# Side-chain replacements in a nanobody against an ABM domain protein

The target was an ABM domain-containing protein from Alphaproteobacteria, and the sequence used may represent one domain of it. Its site comprised a strand near the N terminus, the loop leading into that strand, and a neighbouring helical surface.

Target sequence: MSKPIIETVTFKLNDNVTRADFVAAAKKMSPWVESREGFIHRRLSCGEDGTWIEHIHWANMDAAKAAAAEIGNAPGNANFLSAIN

Starting nanobody (VHH): DVQLVESGGGLVQPGGSLRLSCAASGFTISGYLLGWFRQAPGKEREFIGAISGNSMYKYYEVSEKGRFTISRDNSKNTLYLQMNSLRPEDTAVYYCAAWTIFTGPPDPEYWGQGTLVTVSS

Structure prediction before any mutation:
Amino acid sequence: MSKPIIETVTFKLNDNVTRADFVAAAKKMSPWVESREGFIHRRLSCGEDGTWIEHIHWANMDAAKAAAAEIGNAPGNANFLSAIN
Amino acid sequence: DVQLVESGGGLVQPGGSLRLSCAASGFTISGYLLGWFRQAPGKEREFIGAISGNSMYKYYEVSEKGRFTISRDNSKNTLYLQMNSLRPEDTAVYYCAAWTIFTGPPDPEYWGQGTLVTVSS
Repeated sequence: MSKPIIETVTFKLNDNVTRADFVAAAKKMSPWVESREGFIHRRLSCGEDGTWIEHIHWANMDAAKAAAAEIGNAPGNANFLSAIN
Repeated sequence: DVQLVESGGGLVQPGGSLRLSCAASGFTISGYLLGWFRQAPGKEREFIGAISGNSMYKYYEVSEKGRFTISRDNSKNTLYLQMNSLRPEDTAVYYCAAWTIFTGPPDPEYWGQGTLVTVSS
């Protein structure tokens, strides 16, 4: 029986990426991620030490795995992915 | 041969904490999605969570409410499960597992033999 899961991604940004540019890149990615089968919710936050955390709720682990396999193939995701160190 | 061996199980009081370890041999874990499952008496095995090879991605079953933390130390070829605020309902045999293909079948390819955790007064 599949149960909902939370995907947590923890990262720092590359030195040459501003916060404003990264937030814009994250918003550009939203239509793609929100259209994934099994997507429930996405939250992006940054802690006091500059560590970013992305939480994504998925209906099941298969949905999370399927999205991970395709995330690099969508052109609108490129700036988001390239900003992460 | 590929082998996963859990340790750290035992008897703990409600509200207590335990840290489980899973030592891998016969392969290098750095390229694998690794995870934890548990099976309580009379119940089906259930997914607890998983962690990517570089620890950037962590996956948790929602009902755990942040009580469990998965980590790995690739230099020691070892996976960990930190369990806090334990309840009697957490009593189960805990298994570590590995997927060889992240996008493949939902079930892990390799499994450990399990370690028993008993939460009781």

All structures and binding effects described here were computed, not measured. Numbering is sequential along each chain and follows no antibody scheme.

In the starting model, CDR2 and the adjoining framework ran alongside the target strand, with binder residues M56, K58, Y60 and V62 making backbone hydrogen bonds to target T10, T8, I6 and P4, respectively. CDR3 lay against the helical surface around target K65. Each variant was made from and compared with the reference, meaning the best design up to that point, and its replacements were carried forward only if it became the new reference.

## 1. M56F

The CDR2 replacement M56F was predicted to be deleterious. Methionine had rested against target V9, whereas phenylalanine lost that contact and kept only the backbone hydrogen bond to target T10. A rigid ring may fit beside this strand less easily than a flexible chain.

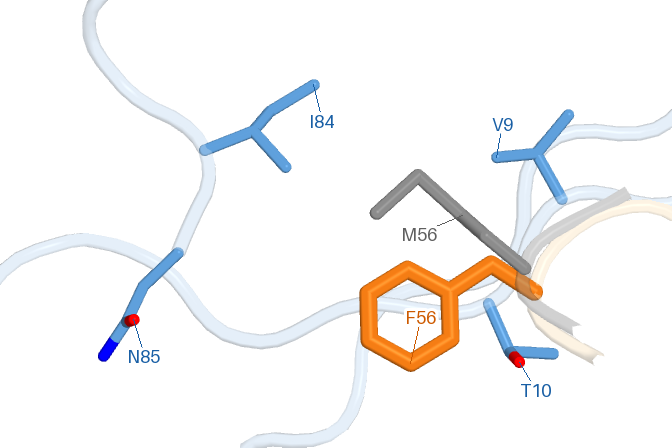
M56F is shown near target V9, T10, I84 and N85, with the old side chain gray, the new one orange and target residues blue. Each close-up shows one of several predicted models, with close polar atoms joined by dashes; the description keeps to bonds found in a majority of the models.

## 2. F102Q and P106Q

With F102Q and P106Q in CDR3, the nanobody was expected to be a much weaker binder. F102 had lain against target K65 and A68, hydrogen bonding to K65 through its backbone, while P106 had grazed target D62 and K65. The variant could not be placed reliably on the target, so its contacts offered no explanation, and neither glutamine could be blamed alone.

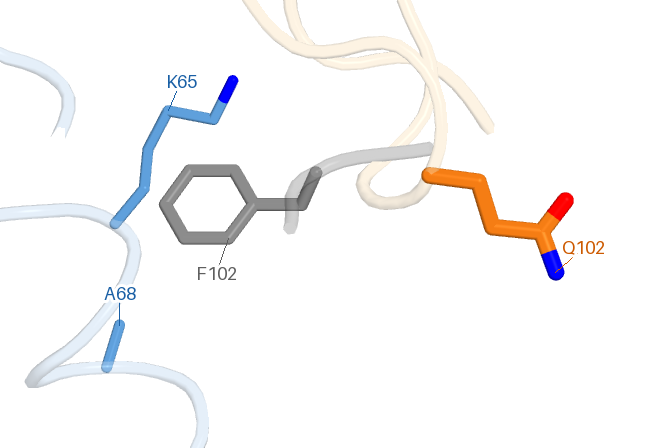
F102Q is shown near target K65 and A68, with the variant laid onto the reference pose.

## 3. G104D

G104D, also in CDR3, gave a far poorer predicted binder. The glycine had only brushed target K65, and the aspartate variant had no dependable modelled position. Glycine takes little room and permits unusual backbone angles, either of which the loop may have needed here.

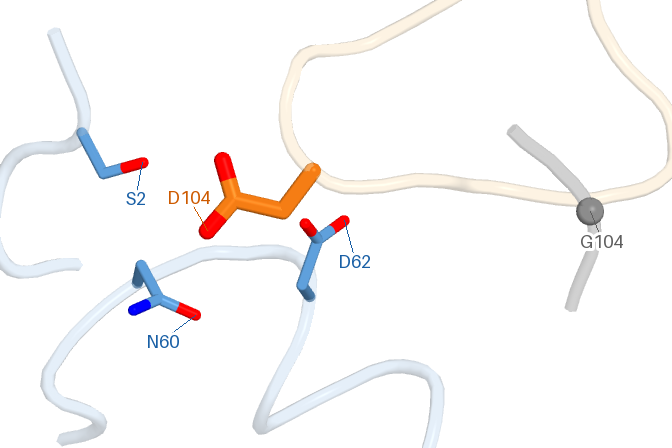
G104D is shown near target S2, N60 and D62, with the variant laid onto the reference pose.

## 4. Y57R and K58T

Together, the CDR2 replacements Y57R and K58T were predicted to be beneficial. Arginine kept the tyrosine's contacts with target E7 and V9 and added a salt bridge to E7. Its long hydrocarbon stem and positive tip suit a spot where a valine lies beside a glutamate.

Position 58 retained its backbone bond to target T8, while binder M56 lost contact with target V9. The salt bridge was a plausible source of the gain, although this comparison did not separate the replacements. The variant became the reference.

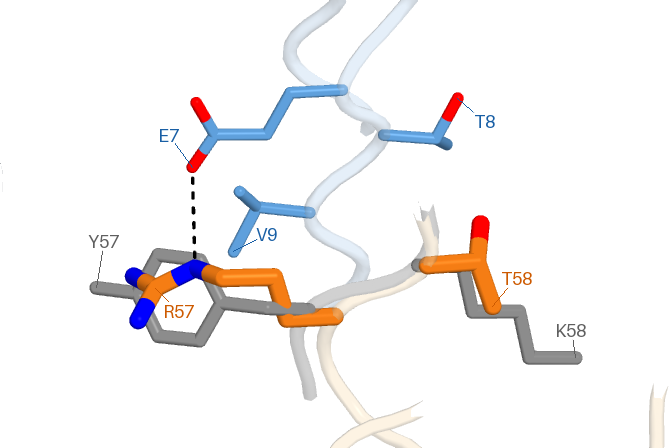
Y57R and K58T are shown with target E7, T8 and V9.

## 5. T58I

T58I in CDR2 was predicted to be neutral, and the reference kept threonine. Both residues made the same backbone hydrogen bond to target T8, an interaction that needs no particular side chain. Nearby, binder M56 regained contact with target V9, and binder R57 lost its packing against target E7 but kept the salt bridge.

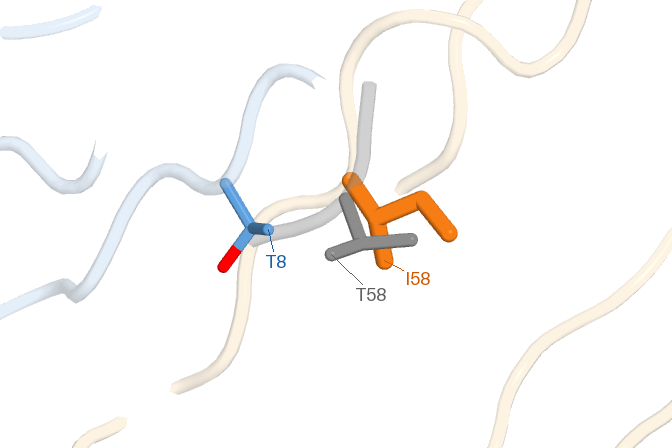
T58I is shown with target T8.

## 6. P106G

The variant carrying P106G in CDR3 was expected to be a stronger binder. Proline had made only marginal contact with target K65, whereas the glycine backbone hydrogen bonded to target D62 and K65. Removing a proline frees a backbone NH and relaxes the chain, which probably let the loop settle differently against the helix.

Consistent with such a shift, binder P105 gained contacts with target D62 and A66, while binder F102 lost its packing against target K65 and A68. This variant became the reference.

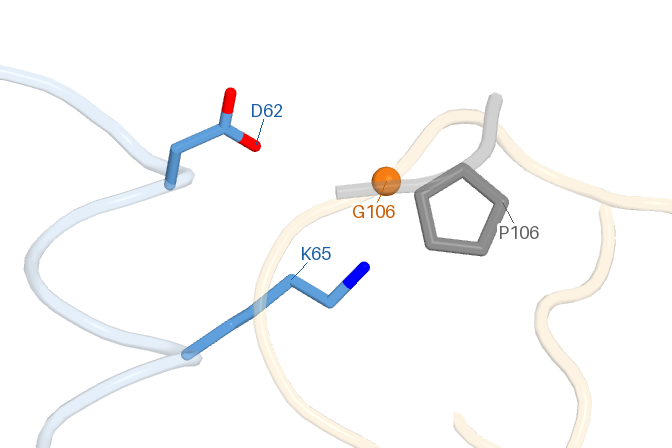
P106G is shown with target D62 and K65.

## 7. R57Y

Restoring the CDR2 tyrosine with R57Y was predicted to be strongly deleterious. Tyrosine still touched target V9, but the packing and salt bridge with target E7 disappeared, and binder Y59 lost contact with target I5. This single replacement isolated the value of arginine, most likely its charge pairing with the target strand.

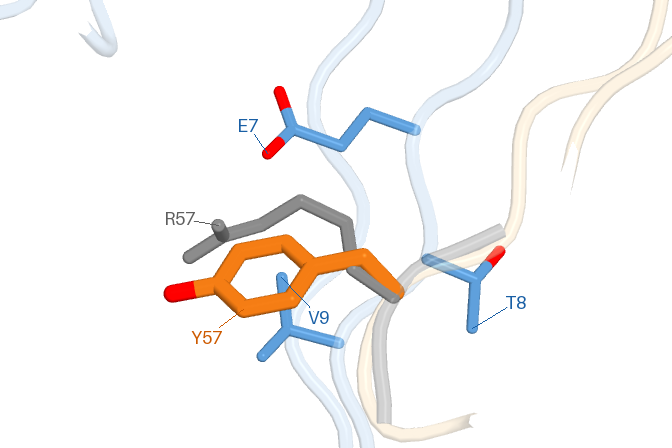
R57Y is shown with target E7, T8 and V9.

## 8. T58R and Y59A

Combining T58R and Y59A in CDR2 produced a much poorer predicted binder. The Y59 ring had spanned target I5 and E7 on the strand and M61 and A64 on the helix, but alanine reached only M61. R58 preserved the backbone bond to target T8, while binder R57 lost its packing against target E7. Removal of the bridging ring was the likelier cause, though T58R may have contributed.

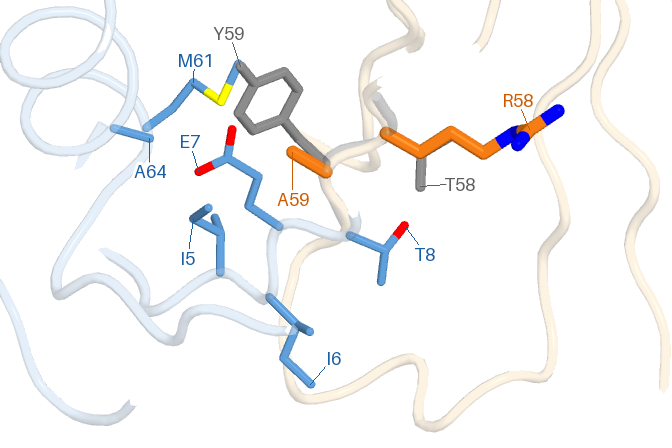
Y59A and T58R are shown with target I5, I6, E7, T8, M61 and A64.

## 9. W99Y

The CDR3 replacement W99Y was predicted to be neutral and was not kept. Tryptophan and tyrosine both lay against target K65. Either aromatic ring can offer a flat face to a lysine chain, which may explain why the smaller one served about equally well.

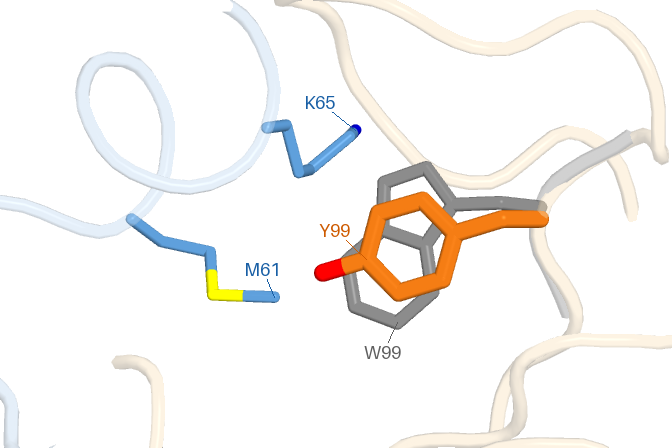
W99Y is shown with target M61 and K65.

## 10. Y59L and G106V

A variant with Y59L in CDR2 and G106V in CDR3 was expected to be a far weaker binder. Leucine maintained contact with target I5, E7 and M61 but fell short of A64. Valine touched target D62, yet lacked the glycine's backbone bonds to D62 and K65. Binder P105 also lost target D62, while binder W99 gained target M61.

Both parts of the interface had changed, so the penalty could have come from shorter reach at position 59, lost hydrogen bonds at 106, or both.

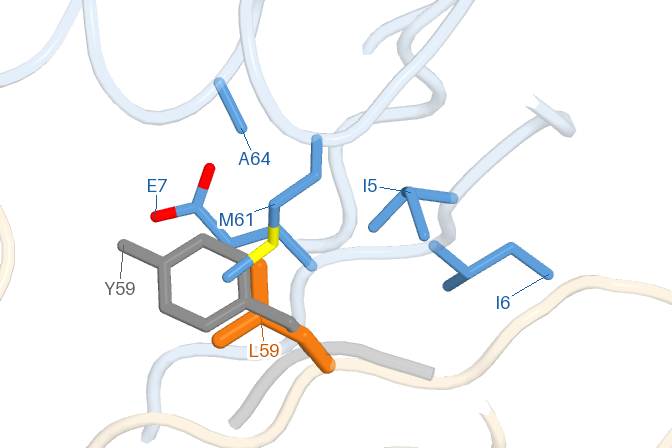
Y59L is shown with target I5, I6, E7, M61 and A64.

## 11. R57E, Y59V, P105L and D107E

R57E and Y59V in CDR2, with P105L and D107E in CDR3, were predicted to be highly deleterious. No trustworthy arrangement of the complex emerged. Judging from the reference, R57E would have put a negative charge beside target E7, Y59V removed the bridging ring, and P105L altered a residue resting on target D62 and A66. Binder D107 had made no consistent contact. The individual effects remained unresolved.

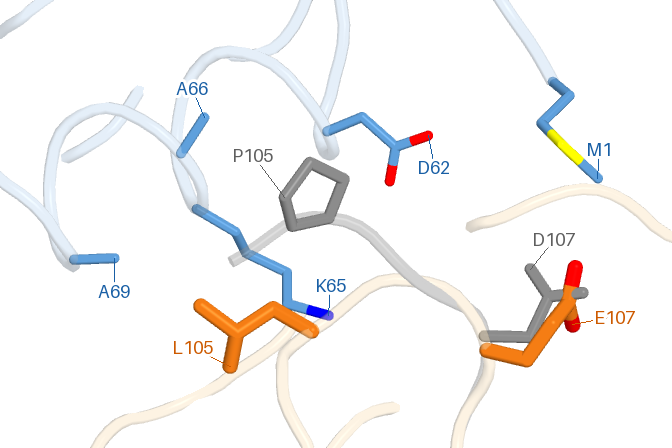
P105L and D107E are shown near target M1, D62, K65, A66 and A69, with the variant laid onto the reference pose.

## 12. G104E and G106N

The CDR3 pair G104E and G106N made a much poorer predicted binder. In the reference, both glycine backbones hydrogen bonded to target K65, and G106 also bonded to target D62. E104 had no persistent contact, N106 merely skimmed D62 and K65, and binder P105 lost target A66. Side chains at these positions apparently disturbed the close approach of the backbone, even though glutamate could in principle pair with lysine.

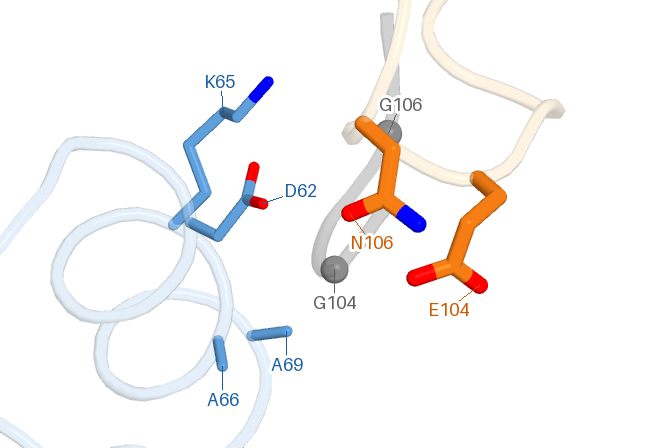
G106N and G104E are shown with target D62, K65, A66 and A69.

## 13. F102L

With F102L in CDR3, the nanobody was expected to be neither a stronger nor a weaker binder. Phenylalanine had only a glancing contact with target A68 in this reference, and leucine had no lasting contact, so there was probably little to lose. F102 stayed.

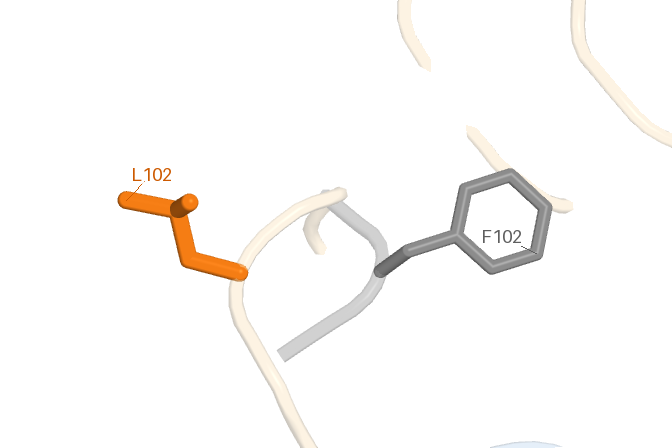
F102L is shown with the reference laid onto the variant's pose and no target residue close enough to draw.

## 14. L33Y, Y59V, F102Y and G104L

The combination of L33Y in CDR1, Y59V in CDR2, and F102Y and G104L in CDR3 was predicted to be severely deleterious. Binder L33 had touched target K65, G104 had hydrogen bonded to it, and F102 had grazed target A68. The variant's placement was too uncertain to assign new contacts. Losing the Y59 ring and G104 echoed earlier unfavorable variants, but no single cause was established.

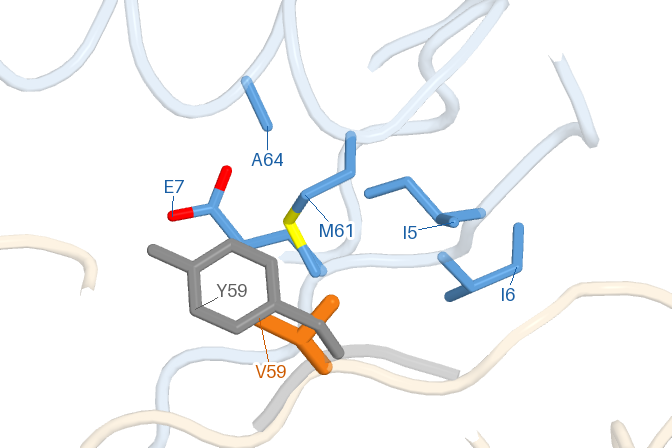
Y59V is shown with target I5, I6, E7, M61 and A64.

## 15. T58I, W99E, T100H and T103R

T58I in CDR2, with W99E, T100H and T103R in CDR3, yielded a better predicted binder. Where tryptophan had leaned against target K65, glutamate formed a salt bridge with it. I58 kept the backbone bond to target T8, and binder R57 lost its packing against target E7 while remaining paired with its charge. Positions 100 and 103 made no regular contact before or after.

Because T58I alone had been neutral in an earlier reference, the new salt bridge was the most plausible explanation, although indirect effects of H100 or R103 could not be excluded. All four replacements passed into the reference.

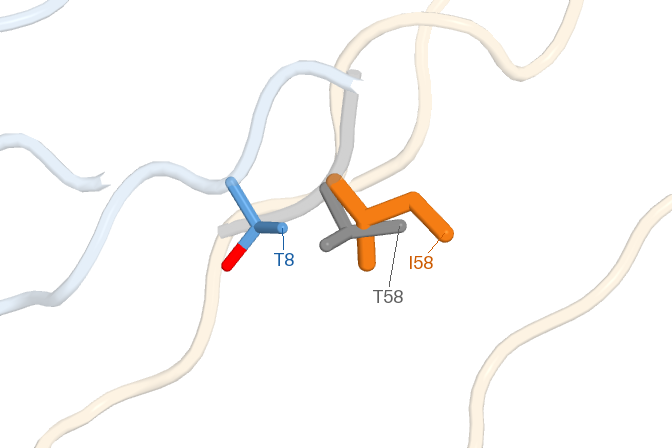
T58I is shown with target T8.

## 16. I58Y, Y59D, F102D and P105L

With I58Y and Y59D in CDR2 and F102D and P105L in CDR3, the variant was expected to be a much weaker binder. It could not be positioned with confidence. In the reference, I58 had bonded to the backbone of target T8, Y59 had touched target E7, M61 and A64, and F102 and P105 had lain along the helix. Aspartate at 59 would bring a negative charge to a partly nonpolar, partly acidic patch, one possible cause among several.

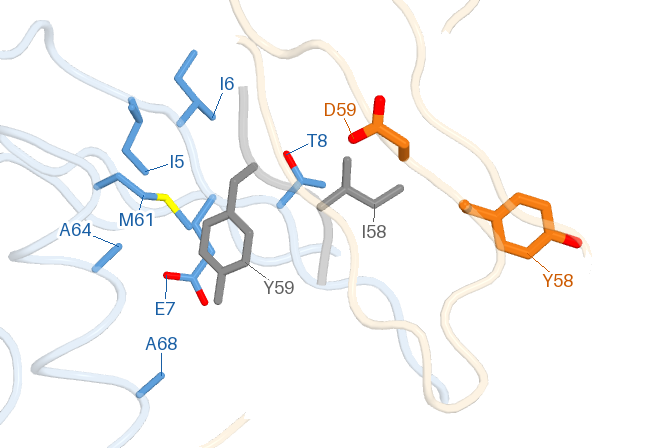
Y59D and I58Y are shown near target I5, I6, E7, T8, M61, A64 and A68, with the variant laid onto the reference pose.

## 17. F102W

F102W in CDR3 was predicted to be neutral and was not adopted. Phenylalanine had rested on target A68 and A69 in this reference, whereas tryptophan only brushed A69. That the contacts could fade without a clear penalty suggested they contributed little.

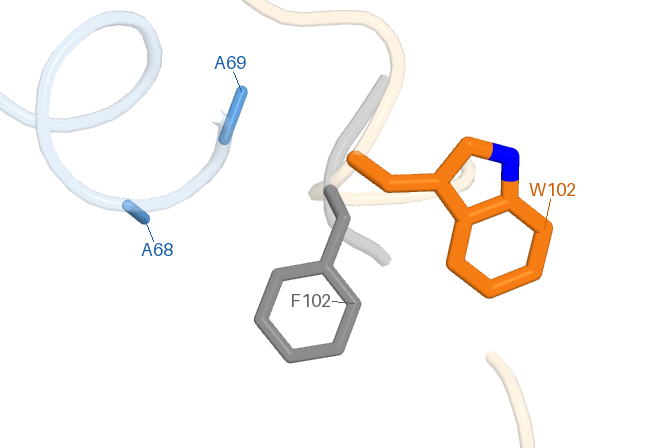
F102W is shown with target A68 and A69.

## 18. T28S, S30N, H100D and F102S

T28S and S30N in CDR1, with H100D and F102S in CDR3, gave a comparable predicted binder, leaving the reference unchanged. Positions 28, 30 and 100 had no stable target contact in either design, and serine at 102 gave up target A68 and A69. Binder P105 shifted from target D62 and A66 to K65, while binder G106 lost its bond to D62 but kept the one to K65. The loop seemed to tolerate some rearrangement while that lysine remained engaged.

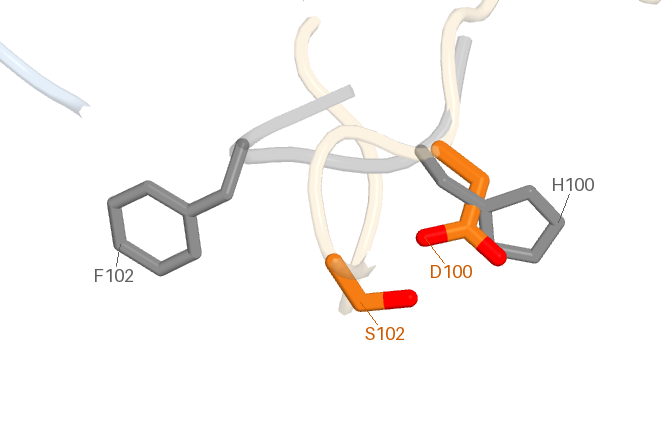
F102S and H100D are shown with the reference laid onto the variant's pose and no target residue close enough to draw.

## The resulting design and the target's preferences

Variant 15 was the best overall and was expected to be a far stronger binder than the start, from which it differed by Y57R, K58I, W99E, T100H, T103R and P106G. Its interface was modelled with confidence.

Final sequence: DVQLVESGGGLVQPGGSLRLSCAASGFTISGYLLGWFRQAPGKEREFIGAISGNSMRIYYEVSEKGRFTISRDNSKNTLYLQMNSLRPEDTAVYYCAAEHIFRGPGDPEYWGQGTLVTVSS

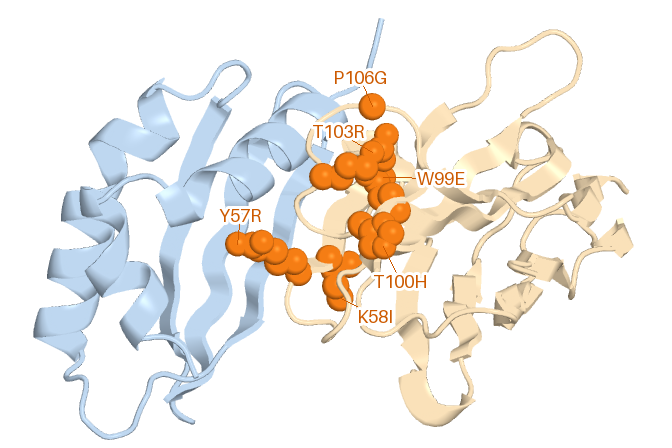
The whole final complex is shown with the target pale blue, the binder pale orange and the side chains that differ from the start as orange spheres.

Along the target strand, the predictions favored backbone pairing through binder positions 56, 58, 60 and 62, with framework F47 and V62 covering nonpolar residues around target I5. They preferred methionine to phenylalanine at 56 and strongly favored arginine at 57, opposite target E7. Tyrosine at 59 bridged strand and helix, and every variant that replaced it fared much worse, although always with other replacements present.

At the helix, the predictions favored a CDR3 backbone close to target D62 and K65, with glycine at binder positions 104 and 106 and P105 resting between them. Glutamate at 99 complemented target K65, though its benefit was seen only in combination. Position 58 accepted threonine or isoleucine, and 102 tolerated leucine, tryptophan or serine. The changes the predictions argued against were removing the positive charge at 57, putting smaller or acidic residues at 59, and adding side chains at 104 or 106.